# Side-chain swaps in a minibinder against a Polyangiaceae Fido domain

A helical leucine sat at the centre of the site on this target, a Fido domain-containing protein from Polyangiaceae. Hydrophobic neighbours extended the patch, charged residues edged it, and an 88-residue minibinder laid its second helix across it. All structures and outcomes here came from a structural model, so they are plausible predictions that no measurement has checked.

Target sequence: MNDDLRWAFVEVGDVLHLHETAIRDYGGKESSVPKAGCVEGSIGNAVTASMYVAEDGEPDLLVAVAYLLVYLAKNHCFVDGNKRVAWSALVRVLDANGIRIIATQKEAATLVNDVASGTVDARGVLNWLSAPNRITAAPGWADDA

Starting binder: MSSRRSSSGITEELRERFEELLEQFRERGSKGLALQIKLIIYRLIDEDDPDLAREFYEELAQIADENGNERVRDFVKDRPSSWEKLFR

Each mutant carried swaps in the binder and was compared with its parent, the incumbent, meaning the best design up to that point.

## Arg28 to Asn, Leu39 to Ser

With asparagine in place of Arg28 and serine in place of Leu39, the target was predicted to find the binder a looser partner. Leu39 had nestled among the target's Leu62, Leu126, Leu129 and Ser130, while Arg28, in a loop, had no lasting contact. The mutant could not be placed reliably. A small polar serine plausibly left the hydrophobic patch unfilled, though neither swap was tested alone.

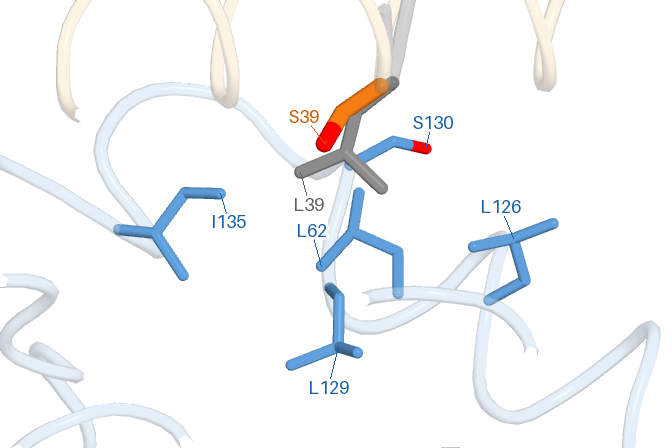
Serine (orange) in place of Leu39 (gray), with the target's Leu62, Leu126 and Leu129 in blue. Dashes in these pictures mark polar contacts in a single prediction; the text goes by what most predictions agree on, which may be fewer bonds.

## Arg71 to Lys

The mutant with lysine in place of Arg71 was expected to bind less strongly. From the fourth helix, Arg71 had formed a salt bridge with the target's Asp143. Lysine kept the charge but gave no dependable binding pose, suggesting that arginine's reach or shape helped in this particular background.

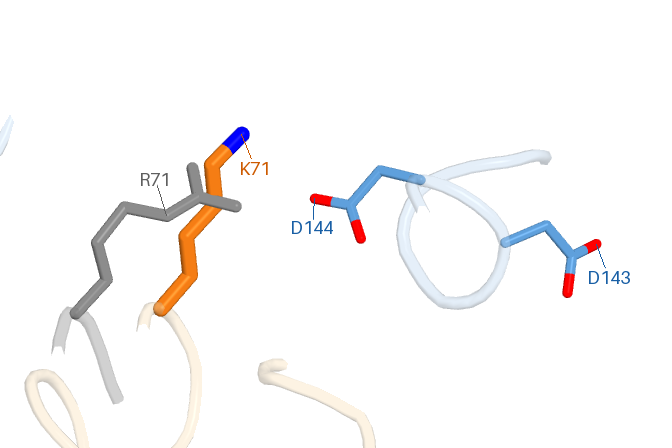
Lysine in place of Arg71, with the target's Asp143 and Asp144.

## Tyr42 to Trp, Ser82 to Thr

Tryptophan in place of Tyr42, with threonine in place of Ser82, was classed as reducing predicted affinity. Tyr42 had rested against the target's Leu62 and hydrogen-bonded to its Asp60, whereas loop residue Ser82 only grazed the target's Glu55. No convincing complex emerged. Tryptophan's extra bulk and missing hydroxyl offered a likely, but unisolated, explanation.

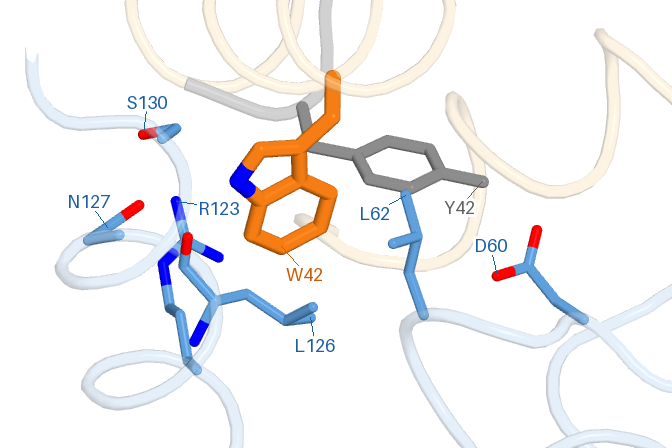
Tryptophan in place of Tyr42, with the target's Asp60, Leu62 and Leu126.

## Leu39 to Ile, Arg79 to Lys

Engineering in isoleucine in place of Leu39 and lysine in place of Arg79 made a looser predicted partner. Leu39 had occupied the target's leucine patch, and loop residue Arg79 had brushed the target's Gly57, Glu58 and Asp60. Both swaps were conservative, and with the mutant's placement uncertain, the contacts could not assign the loss to either.

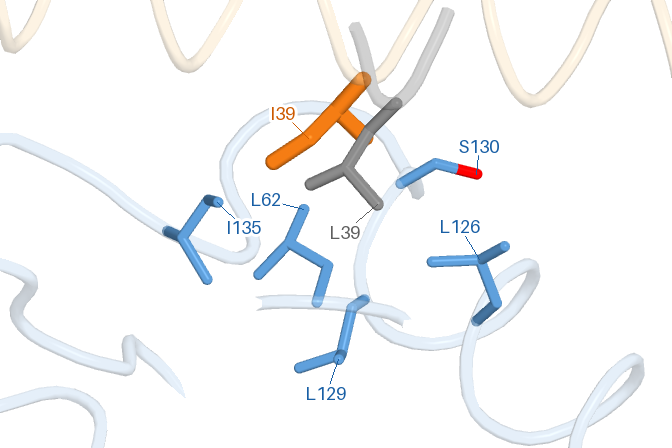
Isoleucine in place of Leu39, with the target's Leu62, Leu126 and Leu129.

## Arg28 to Gly, Lys31 to Arg

The mutant with glycine in place of Arg28 and arginine in place of Lys31 was expected to bind about as strongly. Position 28 still had no steady partner. Position 31, on the second helix, traded a salt bridge with the target's Asp143 for one with its Asp144 and leaned on its Trp141, apparently an even exchange. The starting design remained the incumbent.

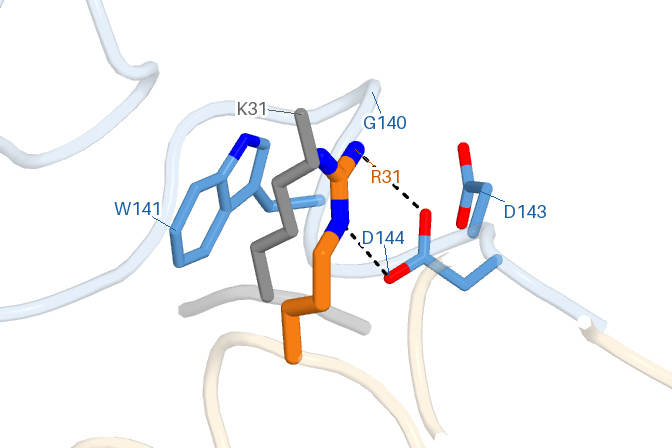
Arginine in place of Lys31, with the target's Trp141, Asp143 and Asp144.

## Gly32 to Pro, Leu39 to Ile

Proline in place of Gly32, with isoleucine in place of Leu39, was classed as enhancing predicted affinity, and the mutant became the incumbent. Gly32 had hardly reached the target's Ile99 and Ala137, whereas proline settled against that alanine. Ile39 kept the target's Leu62, Leu129 and Ser130 but lost its Leu126. Proline is often tolerated near a helix's start, and its ring may have supplied missing nonpolar surface. Ile39 had now appeared in both a loss and a gain, leaving its own effect unclear.

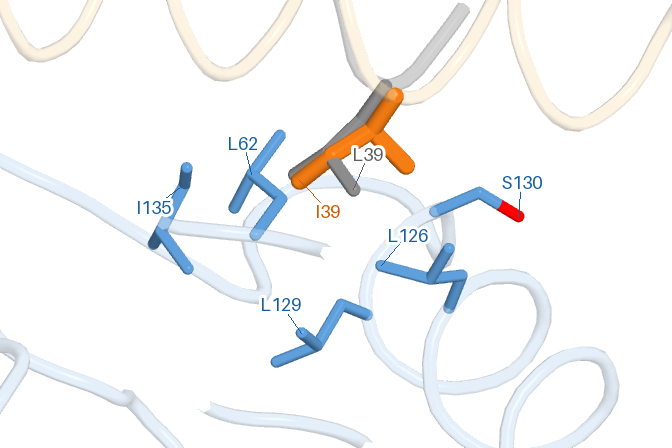
Isoleucine in place of Leu39, with the target's Leu62, Leu129 and Ser130.

## Arg17 to Leu, Arg71 to Asn

Given leucine in place of Arg17 and asparagine in place of Arg71, the binder was predicted to be a far looser partner. Arg17, on the first helix, had hydrogen-bonded to the backbone of the target's Ser130, and Arg71 had by now paired with the target's Asp144. The mutant found no trustworthy pose. Leucine's side chain cannot donate a hydrogen bond and asparagine is uncharged, so two polar anchors were probably lost together.

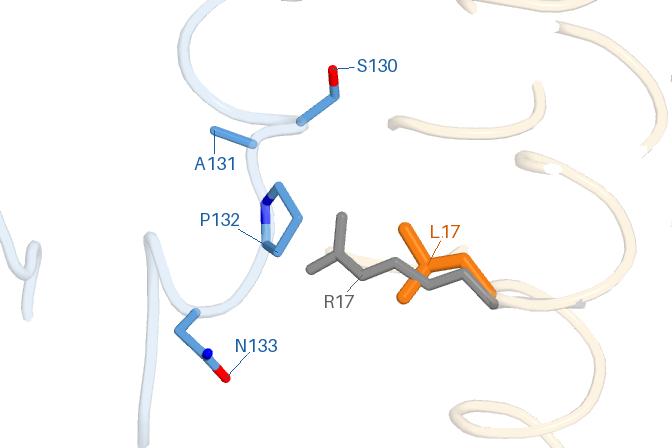
Leucine in place of Arg17, laid onto the earlier design's pose, with the target's Ser130 and Pro132.

## Lys31 to Tyr, Asp74 to Ala

The mutant with tyrosine in place of Lys31 and alanine in place of Asp74 was modelled as binding about equally well, and was not kept. Tyrosine lay against the target's Asn97, which lysine had only skimmed. On the fourth helix, alanine gave up a backbone hydrogen bond and most contact with the target's Arg6. Binder contacts with the target's Trp7 and Glu58 also lapsed, so gains and losses may have cancelled.

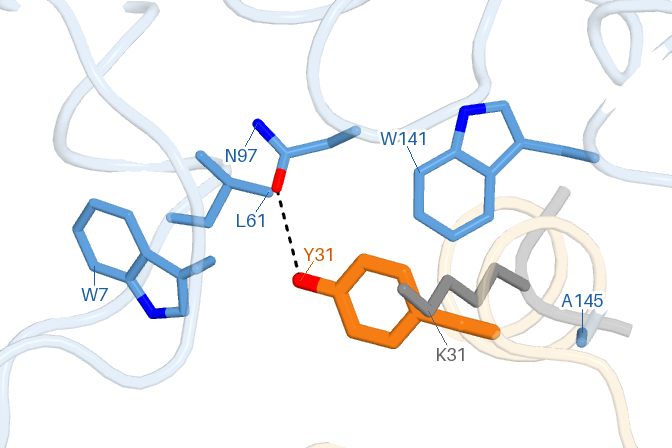
Tyrosine in place of Lys31, with the target's Asn97 and Trp141.

## Leu86 to Trp

Tryptophan in place of Leu86 fell in the affinity-enhancing class by prediction, and was carried forward. Leucine, in the binder's final loop, had made no consistent contact. Tryptophan reached the target's Val53, Val63 and Leu126, suggesting that its broad ring covered hydrophobic surface that leucine had left open.

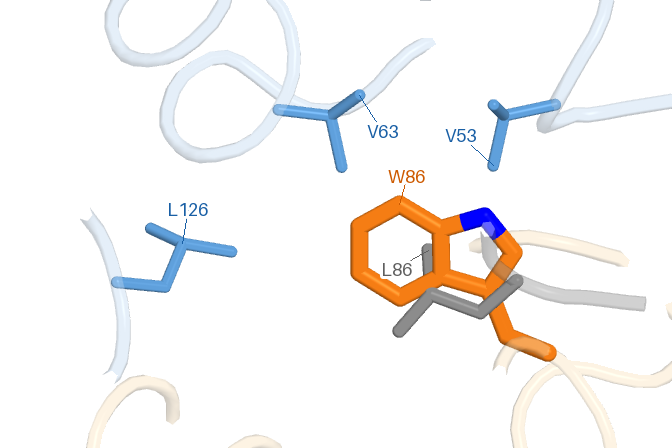
Tryptophan in place of Leu86, with the target's Val53, Val63 and Leu126.

## Gln36 to Ile, Asp74 to Arg

With isoleucine in place of Gln36 and arginine in place of Asp74, the target was predicted to find a tighter partner, and both swaps stayed. Isoleucine kept glutamine's contacts with the target's Ile99, Ile135 and Thr136 and added its Ala137, plausibly a better match for these largely nonpolar strands. Position 74 let go of the target's Arg6.

Elsewhere, the binder's Trp86 gained a hydrogen bond to the target's Tyr67 and contact with its Ala122. The binder's Lys38 lost its salt bridge to the target's Asp60, and links to the target's Glu58 disappeared. Neither swap could take sole credit.

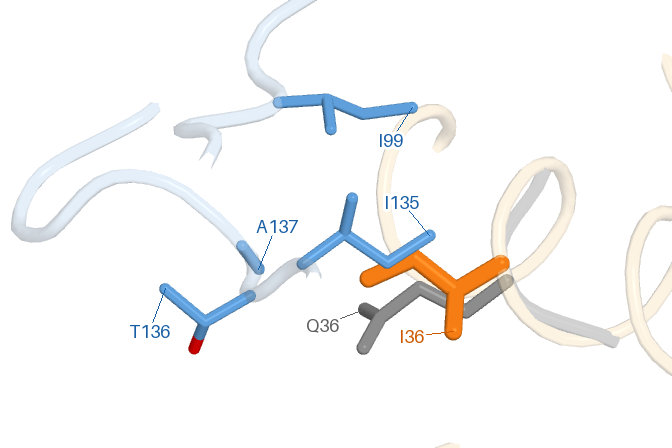
Isoleucine in place of Gln36, with the target's Ile99, Ile135, Thr136 and Ala137.

## Arg43 to Gly

The mutant with glycine in place of Arg43 was expected to bind far less strongly. Arginine had lain along the target's Asn127 and Ser130, hydrogen-bonding to the serine. Glycine scarcely reached either, and the bond from the binder's Trp86 to the target's Tyr67 also vanished. Besides removing contacts, flexible glycine may have destabilized the second helix.

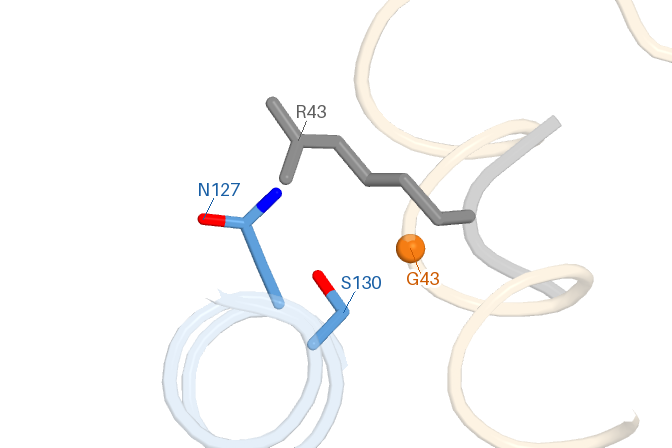
Glycine in place of Arg43, with the target's Asn127 and Ser130.

## Trp83 to Ala

Alanine in place of Trp83 was computed to be roughly affinity-neutral, and the incumbent stood. This loop tryptophan had only glanced off the target's Asp60, and alanine met the target's Val53 just as lightly. The large ring had apparently contributed little to the interface.

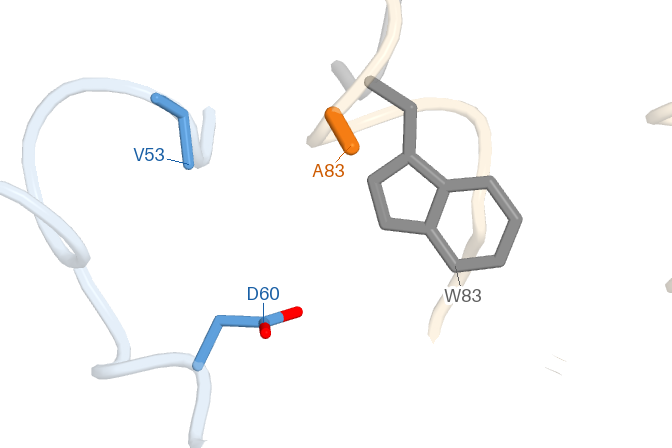
Alanine in place of Trp83, with the target's Val53 and Asp60.

## Asn69 to Asp, Ser82 to Val

Aspartate in place of Asn69 and valine in place of Ser82 left a predicted partner of much the same strength, and neither was retained. Asp69 put negative charge beside the target's Asp143, which asparagine had lightly touched. Position 82 moved from the target's Glu55 to its Val53, joined there by the binder's Lys85, while some contacts with the target's Arg123 and Tyr67 were lost. The new packing perhaps offset those costs.

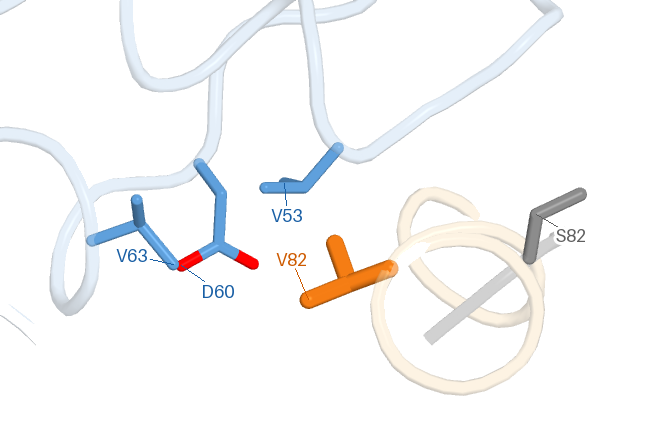
Valine in place of Ser82, with the old binder laid onto the new pose beside the target's Val53, Asp60 and Val63.

## Arg17 to Val, Phe87 to Glu

The mutant with valine in place of Arg17 and glutamate in place of Phe87 was predicted to bind less strongly. Valine lost the hydrogen bond to the backbone of the target's Ser130. Phe87 had rested on the target's Arg123, but glutamate found no stable contact despite its complementary charge. The binder shifted, taking its Lys31 off the target's Asn97 and its Pro32 off the target's Ala137. Either swap might have caused that movement.

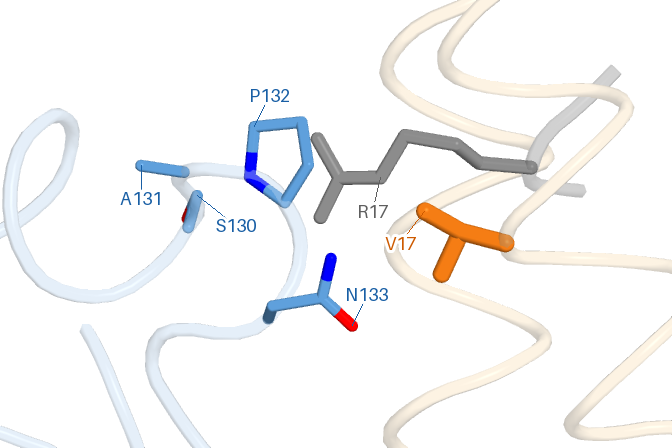
Valine in place of Arg17, with the target's Ser130, Pro132 and Asn133.

## Asp46 to Trp, Asp78 to Glu

Tryptophan in place of Asp46, with glutamate in place of Asp78, was classed as reducing predicted affinity. Asp46, on the second helix, had made a salt bridge with the target's Arg123 and a hydrogen bond with its Asn127. Tryptophan touched both but bonded to neither, probably a cost even though the binder's Arg43 took up a bond to that asparagine. Loop position 78 went from no steady contact to faint ones.

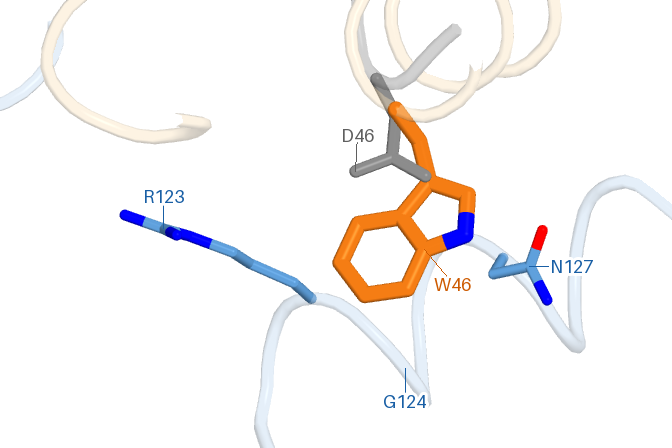
Tryptophan in place of Asp46, with the target's Arg123 and Asn127.

## Lys85 to Gln, Trp86 to Leu

With glutamine in place of Lys85 and leucine in place of Trp86, the target was expected to find an essentially unchanged partner, so the incumbent stayed. Position 85 left the target's Glu55, and leucine kept only the target's Val53 from tryptophan's wide footprint. The binder's Lys38 regained its bridge to the target's Asp60, although its Arg74 approached the target's like-charged Arg6. The contacts did not fully explain the tie; tryptophan's earlier benefit seemed to depend on the surrounding sequence.

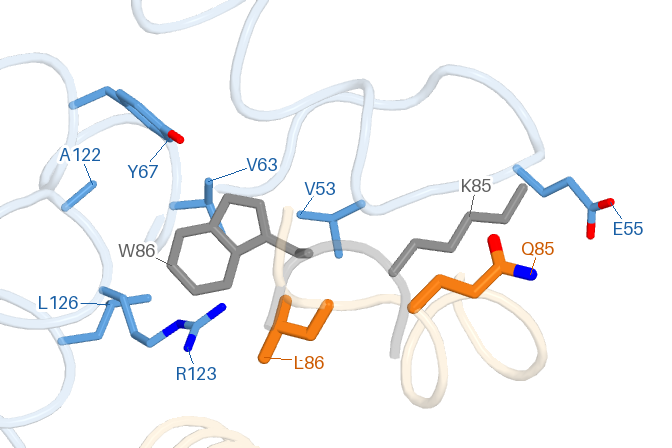
Leucine in place of Trp86 and glutamine in place of Lys85, with the target's Val53, Glu55, Val63 and Tyr67.

## Leu21 to Tyr, Asp78 to Val

The mutant with tyrosine in place of Leu21 and valine in place of Asp78 was predicted to bind more strongly and became the incumbent. Neither old residue had held a steady contact. Tyr21, on the first helix, just reached the target's Ile135, and Val78 grazed its Asp60. Meanwhile the binder's Lys38 bridged to that aspartate and its Arg79 settled on the target's Glu55. Removing negative charge near this acidic loop may have helped, but the swaps were not separated.

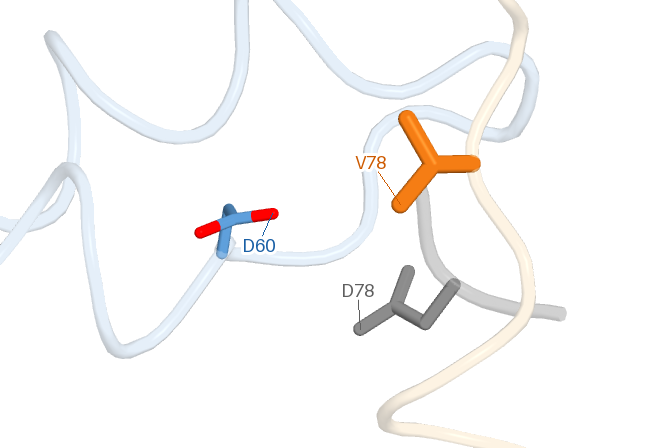
Valine in place of Asp78, with the old binder laid onto the new pose beside the target's Asp60.

## Arg71 to Lys, Phe75 to Ile

Lysine in place of Arg71, with isoleucine in place of Phe75, was computed to be affinity-enhancing, and both were kept. Arg71 had rested on the target's Ala145, whereas lysine merely brushed its Asp4 and Leu5. Position 75 lost its faint touch on the target's Leu61. The binder's Val78 and Phe87 now pressed on the target's Asp60 and Val63 respectively, while its Trp86 left the target's Ala122. The benefit therefore looked indirect. Lys71 had hurt the starting design, but here there was no salt bridge at that position to disturb.

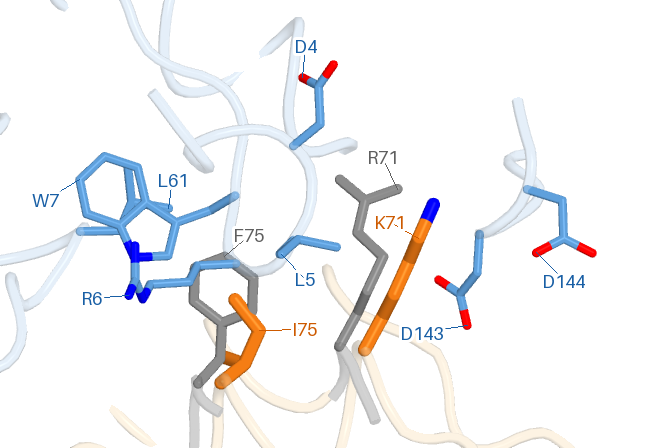
Lysine in place of Arg71 and isoleucine in place of Phe75, with the target's Asp4, Leu5, Leu61 and Asp143.

## The resulting design and what the target favored

That last mutant was the best overall, predicted to be far better than the start. It carried Tyr21, Pro32, Ile36, Ile39, Lys71, Arg74, Ile75, Val78 and Trp86, and its interface was modelled with confidence.

Final binder: MSSRRSSSGITEELRERFEEYLEQFRERGSKPLALIIKIIIYRLIDEDDPDLAREFYEELAQIADENGNEKVRRIVKVRPSSWEKWFR

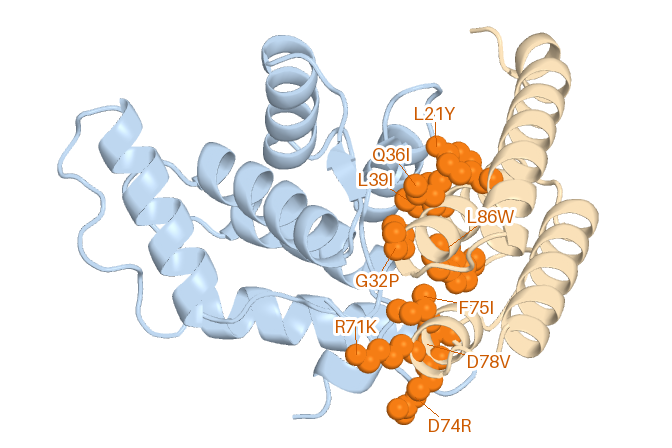
The whole final complex, with the target pale blue, the binder pale orange and side chains that differ from the start as orange spheres.

The predictions favored a nonpolar face on the binder's second helix: Pro32 and Ile36 against the target's strands, and Leu35 and Ile39 around its Leu62. Around that core they favored matched polar groups, with Tyr42 bonding to the target's Asp60, Arg43 and Arg17 to its Ser130, and Asp46 to its Arg123 and Asn127. Of these, only Arg43 was tested alone.

At the edges, the predictions favored an uncharged residue at binder position 78 beside the target's acidic loop, where the binder's Arg79 ended up paired with the target's Glu55. They also favored hydrophobic side chains at binder positions 86 and 87, near the target's Val53 and Val63. Binder positions 31 and 83 appeared tolerant, and position 71 depended on context. The clearest swap to avoid was glycine at 43. On the weaker evidence of paired swaps, the predictions also disfavored serine at 39, tryptophan at 42 or 46, aliphatic residues at 17 and glutamate at 87.